User: How does a nanobody grip a helical surface where hydrophobic side chains lie among polar groups that need hydrogen-bond partners once water is displaced? My target is a DUF86 domain-containing protein from unclassified Devosia.

Target: MIDERLAVYLDVMKDASAHAMAFVEGLSKDEFLRDEKTKAAVAMCFIRIGEGTARIEQRLPDFIAGHPDWPWNEIRAMRNRSAHDYEQLNFDTIWVTLHTSVPRLYALIDALGPLDPRDHSGS

Starting nanobody: QVQLQESGGGLVEAGGSLRLSCLGSGLIPNLLEMGWFRQAPGKEREFVASINGIWGTTNYADSVKGRFTISRDNAKNTVYLQMSSLKPEDTAVYYCAGRDHRSRRVWGQGTQVTVSS

Modelled complex:
């Protein structure tokens, strides 16, 4: 049985992960690095993932402790600390993260099952 | 297979400055987090500073705030530690550390910083 707050946080993170993967589908790394609109969209997805993680850490630390095999360090690394530093973002690191930590996070959340039964019916 | 190589250590008088560099190399050169730790003789290794590999956000130990600055050069996969107003208490081996996309901790070999009074 999932806490309602946890379900909201995880659903936002799952949605943001899915969007980030969809936005770069079919792009090469060089195409991504030249695509300012897609880079901005992906950065926003990382902000959403990081905010969800911060809420879980703050309000639901037992979930963190109960899932030591989840890649919390990688997920924390997605947390945005400053929006005015957009031009300083490391988009090479973001590209690697899109193809490693993001799909892992999506799969881990998806394995928990429906987070809101009214919004999800099988996946 | 990420490797970290420190440079810039040495002997400096109290009140002086040094700049340490940490070059990351290997198959996955872009680490999620990079930072510096230090270990004085007979003491435990302690945190000094870190920088987030994606956002560039920094964090510092209280003992070095206002005197040390961590920064990065994205193009070179290099992290710097600018140390100013050095004190004899800053004498230590300084280690660069990183965290890859599998949460594995990577350490450099260390570089000696000696601050004479």
């Amino acid at each position: 049985m999932i806490d309602e707050r946890l379900a909201v946080y995880l659903d936002v993170m799952k949605d943001a992960s899915a969007h980030a993967m969809a936005f770069v589908e079919g792009l090469s790394k060089d195409e991504f690095l030249r695509d300012e609109k897609t880079k901005a969209a992906v950065a926003m997805c990382f902000i959403r993932i990081g905010e969800g993680t911060a809420r879980i850490e703050q309000r639901l630390p037992d979930f963190i402790a109960g899932h030591p095999d989840w890649p919390w360090n990688e997920i924390r690394a997605m947390r945005n600390r400053s929006a005015h530093d957009y031009e300083q973002l490391n988009f090479d690191t973001i590209w690697v993260t899109l193809h490693t930590s993001v799909p892992r996070l999506y799969a881990l959340i998806d394995a928990l099952g429906p987070l809101d039964p009214r919004d999800h019916s099988g996946s | 297979q990420v490797q970290l190589q420190e440079s810039g250590g040495g002997l400096v008088e109290a009140g002086g400055s040094l700049r340490l560099s940490c070059l990351g190399s290997g198959l996955i050169p872009n680490l999620l987090e990079m930072g510096w730790f230090r270990q004085a003789p007979g003491k435990e290794r302690e945190f000094v500073a870190s920088i987030n590999g994606i956002w560039g956000t920094t964090n510092y130990a209280d003992s070095v705030k206002g005197r040390f600055t961590i920064s990065r050069d994205n193009a070179k996969n290099t992290v710097y530690l600018q140390m100013s107003s050095l004190k004899p208490e800053d004498t230590a081996v300084y280690y660069c550390a990183g965290r890859d996309h599998r949460s594995r901790r990577v350490w450099g070999q260390g570089t000696q910083v000696t601050v004479s009074s």

Reply: It has to match both kinds of chemistry. Initially, CDR2 residue I54 rests against target F46, T93 and I94, while binder W55 lies against target I47 and L89 and hydrogen-bonds to nearby backbone. CDR3 meets target N73, E74, V96 and T97. Numbering runs sequentially along each chain, with no antibody scheme. Every structure and binding verdict here comes from computation, not measurement.

User: Is G56Q/S103N something I'd regret ordering, binding-wise?

Reply: Probably; predicted binding gets worse. In CDR3, S103 hydrogen-bonds to target E74 through both side chain and backbone, while G56 in CDR2 has no consistent partner. The mutant cannot be placed reliably, so contacts don't explain the loss. The starting design remains the current lead.

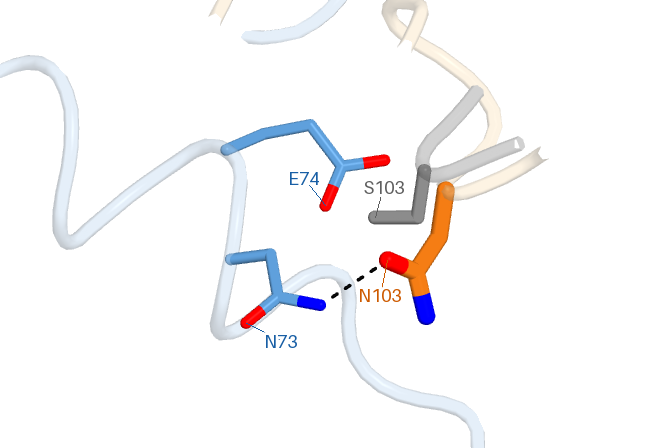
S103N near target N73 and E74, with the old side chain gray, the new one orange and target residues blue. Only one of the repeated predictions is pictured each time, with dashes for its possible hydrogen bonds; the description keeps to bonds found in a majority of the models.

User: Is P29N/L32I/T57S/R99L an upgrade or a downgrade?

Reply: A predicted upgrade, and it becomes the current lead. In CDR1, P29 has no steady contact, whereas N29 hydrogen-bonds to target N90, lies against D92 and bonds through its backbone to T93. Binder I32 adds target N73 to its neighbours E74 and A77. Binder L99 keeps the contact with target N73, and binder S57 stays peripheral. Elsewhere, binder S103 gains a hydrogen bond to target N73, while binder N30 leaves target T93. Replacing proline plausibly helps by supplying hydrogen-bond donors, but no substitution is isolated.

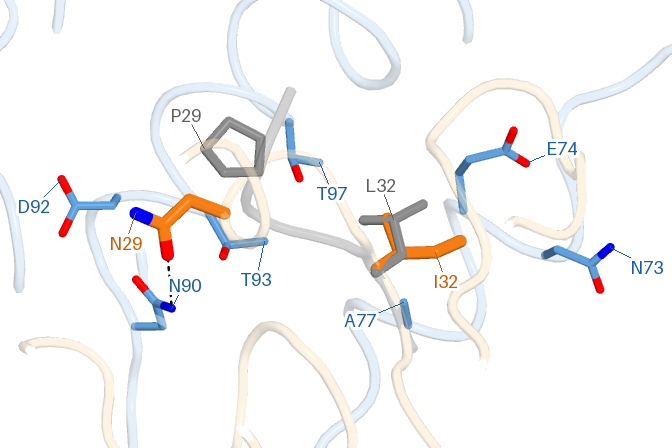
L32I and P29N with target N73, E74, A77, N90, D92 and T93.

User: Can I54D/D100R be regarded as beneficial for engaging the target?

Reply: No, it is predicted to be severely detrimental. Binder I54 nestles among target F46, A77, M78, T93 and I94, while binder D100 only grazes target E74. No dependable complex emerges, possibly because burying a carboxylate in that largely hydrophobic patch is costly.

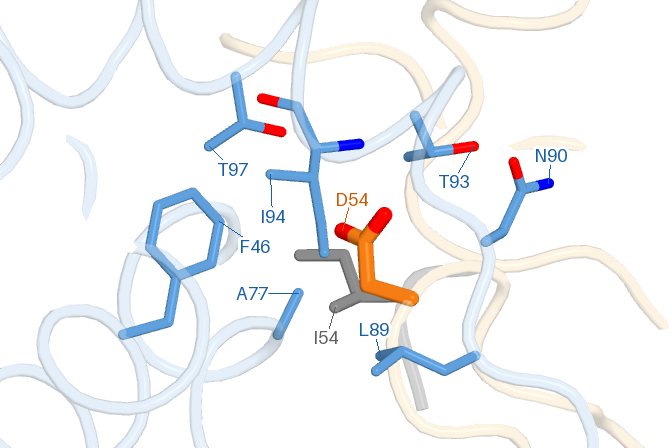
I54D laid onto the earlier design's pose, near target F46, A77, T93 and I94.

User: Rate S103N/R105Y: helps, hurts, or neutral?

Reply: It helps in the prediction, and both substitutions join the current lead. Binder S103 already bonds to target N73 and E74; N103 hydrogen-bonds to their backbone and fits against target P71 and E74. Binder Y105 just brushes target N73, where arginine had no stable contact. Binder H101 also gains hydrogen bonds to target T97 and R104, though binder I32, I54 and W55 shed some packing. The amide may suit this stretch of backbone, but the credit belongs to the pair.

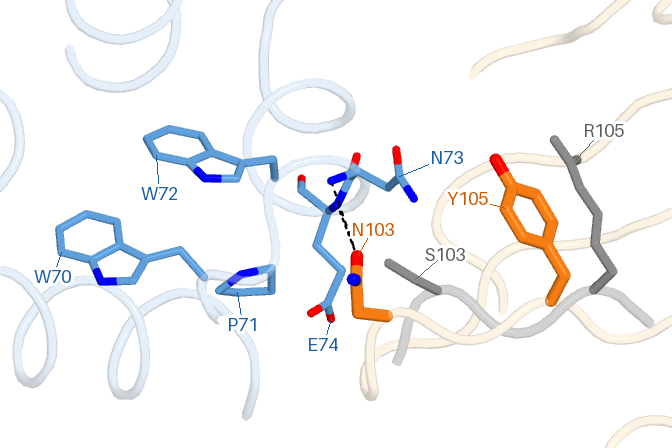
S103N and R105Y beside target P71, N73 and E74.

User: After L99W/R102L, how well does this binder bind?

Reply: Far less well than before, by prediction. In CDR3, L99 leans on target N73, and binder R102 skims target E74 and R104. Tryptophan may be too bulky here, but the mutant's placement is too uncertain to show that.

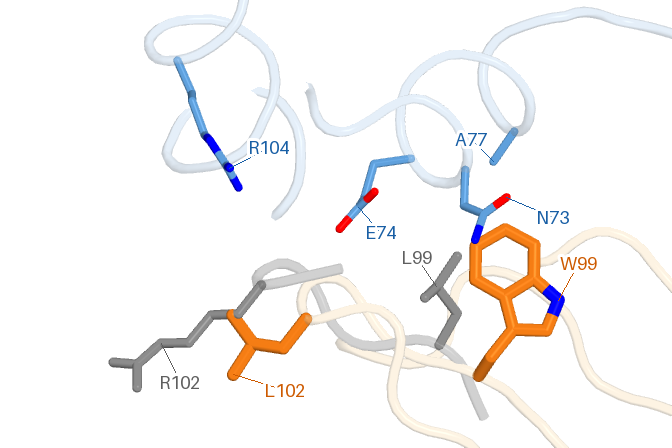
L99W and R102L with target N73, E74, A77 and R104.

User: Would I regret ordering N29L/G53S/G56P/R102N?

Reply: Probably; computed binding falls sharply, with no settled binding mode. Leucine cannot reproduce the side-chain hydrogen bond from binder N29 to target N90. The other replaced residues make only faint contact, although losing both glycines could strain CDR2. These effects can't be separated.

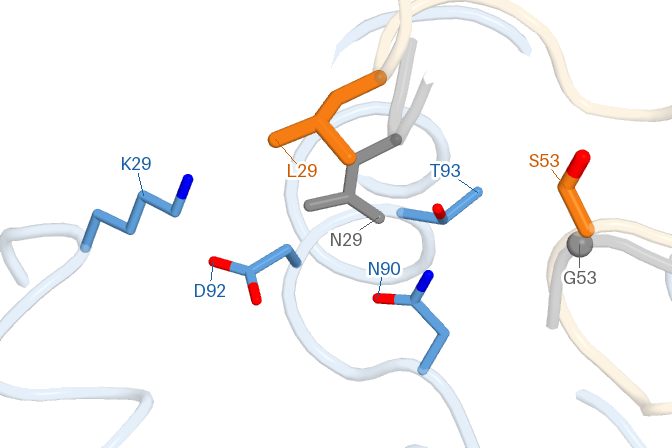
N29L and G53S near target N90, D92 and T93.

User: For binding, is I32L/N103W a step up or down?

Reply: A large predicted step down, without a trustworthy complex. Binder I32 touches target A77, and binder N103 bonds to the backbone of target N73 and E74. The starting design accommodates L32, so exchanging the small amide for a bulky indole is the likelier cause.

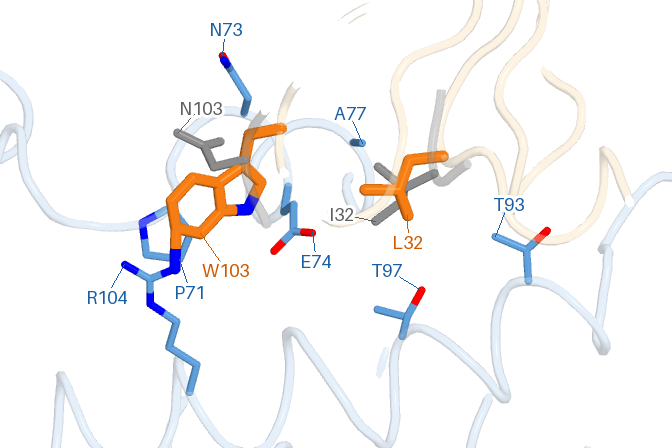
N103W and I32L with target P71, N73, E74 and A77.

User: Does L99P benefit target engagement?

Reply: No, it is expected to be highly detrimental. Binder L99 contacts only target N73, yet the mutant finds no convincing position. Proline removes a backbone NH and restricts the chain, so it may distort the base of CDR3.

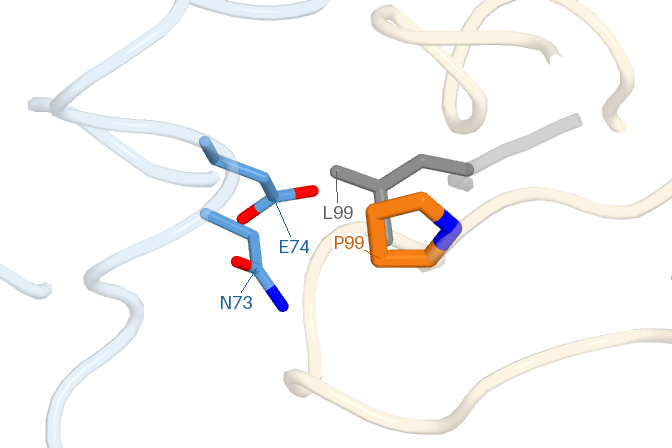
L99P beside target N73 and E74.

User: Does H101L help, hurt, or do neither?

Reply: It hurts predicted binding badly. Binder H101 lies across target V96, T97 and T100, hydrogen-bonds to T97, and reaches target R104 through its backbone. The mutant has no reliable arrangement. Leucine offers packing but no side-chain hydrogen bond, which suggests that histidine's polarity or flat shape matters here.

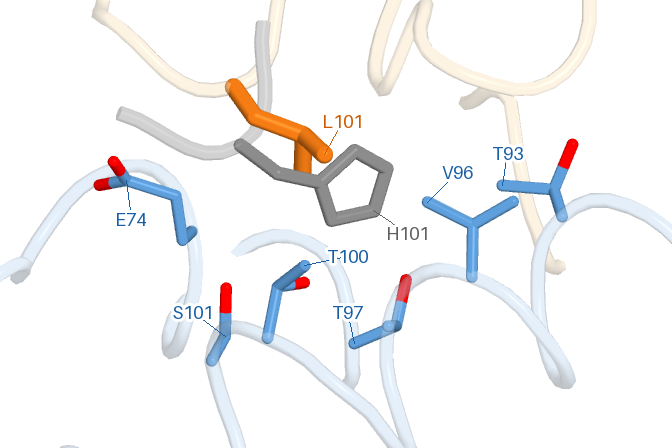
H101L near target V96, T97 and T100.

User: With L31D/I54L/N59G/N103T, how well does it bind?

Reply: Much less well, according to the model, which cannot place it securely. Binder L31 is marginal to the interface, and binder N59 has no regular partner. Binder I54, however, fits against target F46, M78, I94 and T97, and binder N103 bonds to target backbone. Leucine's different branching and threonine's shorter reach could disturb both patches, though the individual effects are unknown.

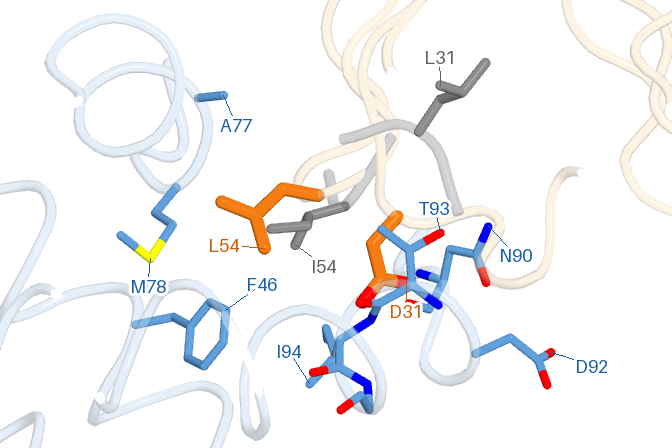
I54L and L31D laid onto the earlier design's pose, near target F46, M78, T93 and I94.

User: Is N29F/G53T/W55Y/H101L an order I'd regret?

Reply: Probably; modelled binding is far worse, and the new contacts are uncertain. H101L is already damaging alone, so this says little about the rest. The mutant also gives up the binder N29 amide that meets target N90, enlarges binder G53, and replaces the binder W55 indole spanning target F46, I47, R79, N80 and L89.

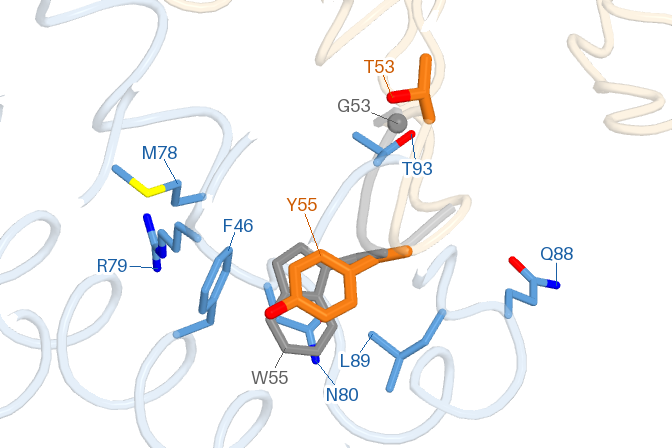
W55Y and G53T laid onto the earlier design's pose, near target F46, R79, N80 and L89.

User: Is S57R/R102Y an upgrade or a downgrade?

Reply: A predicted downgrade. Binder S57 hardly reaches target R81; R57 presses against it and hydrogen-bonds to the backbone of target R79. Binder Y102 stays marginal, like the arginine it replaces. Meanwhile, binder W55 loses target F46, and binder N103 loses target P71 and its bond to the N73 backbone. Those losses and the neighbouring positive charges may outweigh the new bond and extra packing by binder I32 and I54.

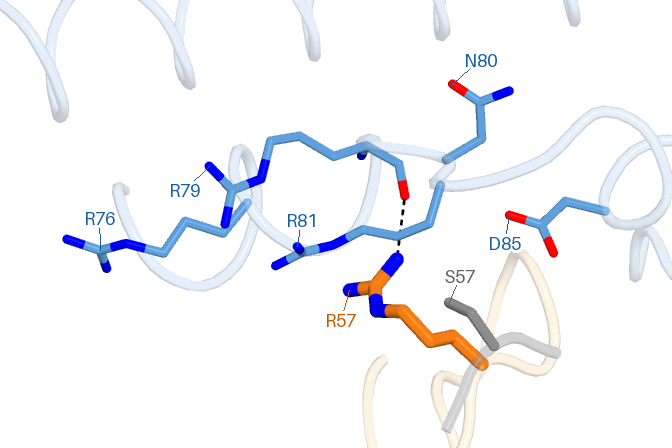
S57R beside target R79, N80 and R81.

User: Can G53K/Y105R be considered beneficial?

Reply: No, it is strongly detrimental in the prediction. Binder K53, like glycine, only skirts target N90 and T93, and binder R105 gives up tyrosine's light touch on target N73. Binder N29 loses its hydrogen bonds to target N90 and T93, and binder I54 leaves target M78, despite some added packing elsewhere. Lysine may be displacing the neighbouring CDR1, though it isn't tested alone.

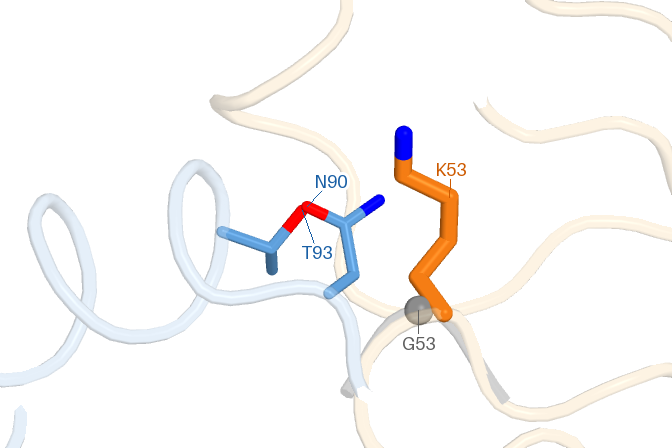
G53K near target N90 and T93.

User: How would you rate G56Q: helpful, harmful, or neutral?

Reply: Helpful to predicted binding, so it joins the current lead. Binder G56 scarcely meets target Q88, whereas Q56 hydrogen-bonds to that residue's backbone and rests on target N90. Glutamine seems to have the reach and polarity for this loop. Both substitutions from the unfavorable G56Q/S103N mutant are now present, suggesting that their effects depend on the surrounding sequence.

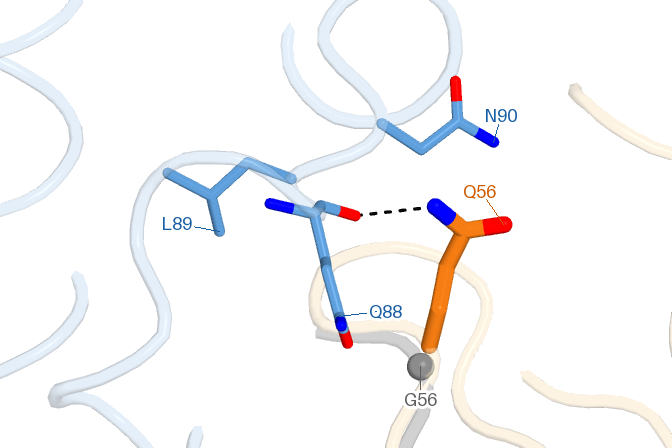
G56Q beside target Q88, L89 and N90.

User: After N29A/G53T/I54V/D100N, how is binding?

Reply: It is expected to be far weaker, with no well-defined complex. In the current lead, N29, G53 and I54 all hydrogen-bond to target N90, the latter two through backbone, while binder D100 is peripheral. Alanine removes the amide, threonine may crowd the turn, and valine offers less hydrophobic bulk; any could contribute.

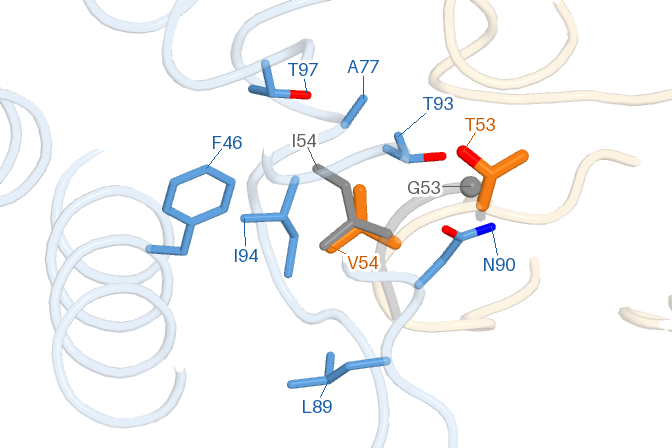
I54V and G53T with target F46, N90, I94 and T97.

User: Would ordering I32P/L99R be cause for regret?

Reply: Probably; predicted binding drops steeply. Binder I32 and L99 sit against target A77 and N73 respectively, and their replacements cannot be located with confidence. Since R99 contacts target N73 in the starting design, proline distorting CDR1 is a reasonable suspicion, though arginine may also cost something.

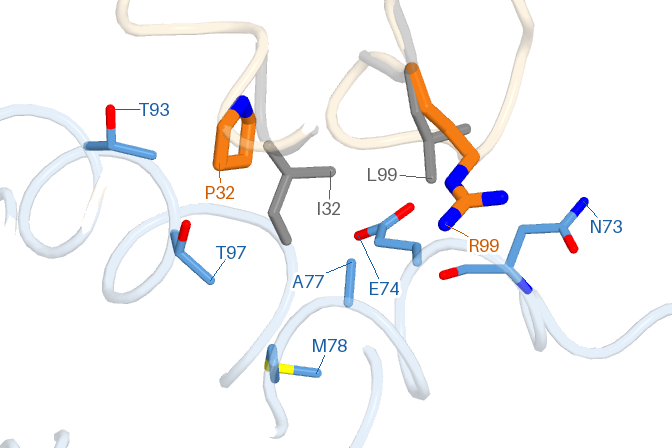
L99R and I32P laid onto the earlier design's pose, near target N73, E74 and A77.

User: Which design comes out best overall?

Reply: The one carrying P29N/L32I/G56Q/T57S/R99L/S103N/R105Y. Its predicted binding is far better than the starting design's, with moderate confidence in the interface.

Best design: QVQLQESGGGLVEAGGSLRLSCLGSGLINNLIEMGWFRQAPGKEREFVASINGIWQSTNYADSVKGRFTISRDNAKNTVYLQMSSLKPEDTAVYYCAGLDHRNRYVWGQGTQVTVSS

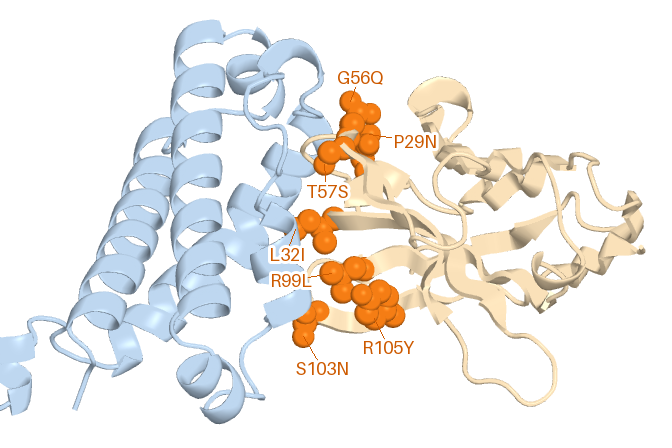
The whole final complex, with the target pale blue, the binder pale orange and side chains that differ from the start as orange spheres.

User: What does this target want from a binder?

Reply: The predictions favor a hydrophobic CDR2 tip surrounded by neutral hydrogen-bonding side chains. Binder I54 supplies branched aliphatic bulk against target F46, M78 and I94, and binder W55 spreads an aromatic surface over target F46, I47 and L89. Alongside, the amides of binder N29 and Q56 engage target N90 and the Q88 backbone.

In CDR3, they favor histidine at 101 against target V96, T97 and T100, and asparagine at 103 along the backbone of target N73 and E74. Medium-sized aliphatic residues at binder 32 and 99 cover target A77 and N73.

Single substitutions support Q56 and argue against P99 and L101 in the binder. Less directly, combined mutants suggest keeping binder 53 as glycine and avoiding charge or altered shape at 54, proline at 32, tryptophan at 99 or 103, and a positive residue at 57 beside target R81.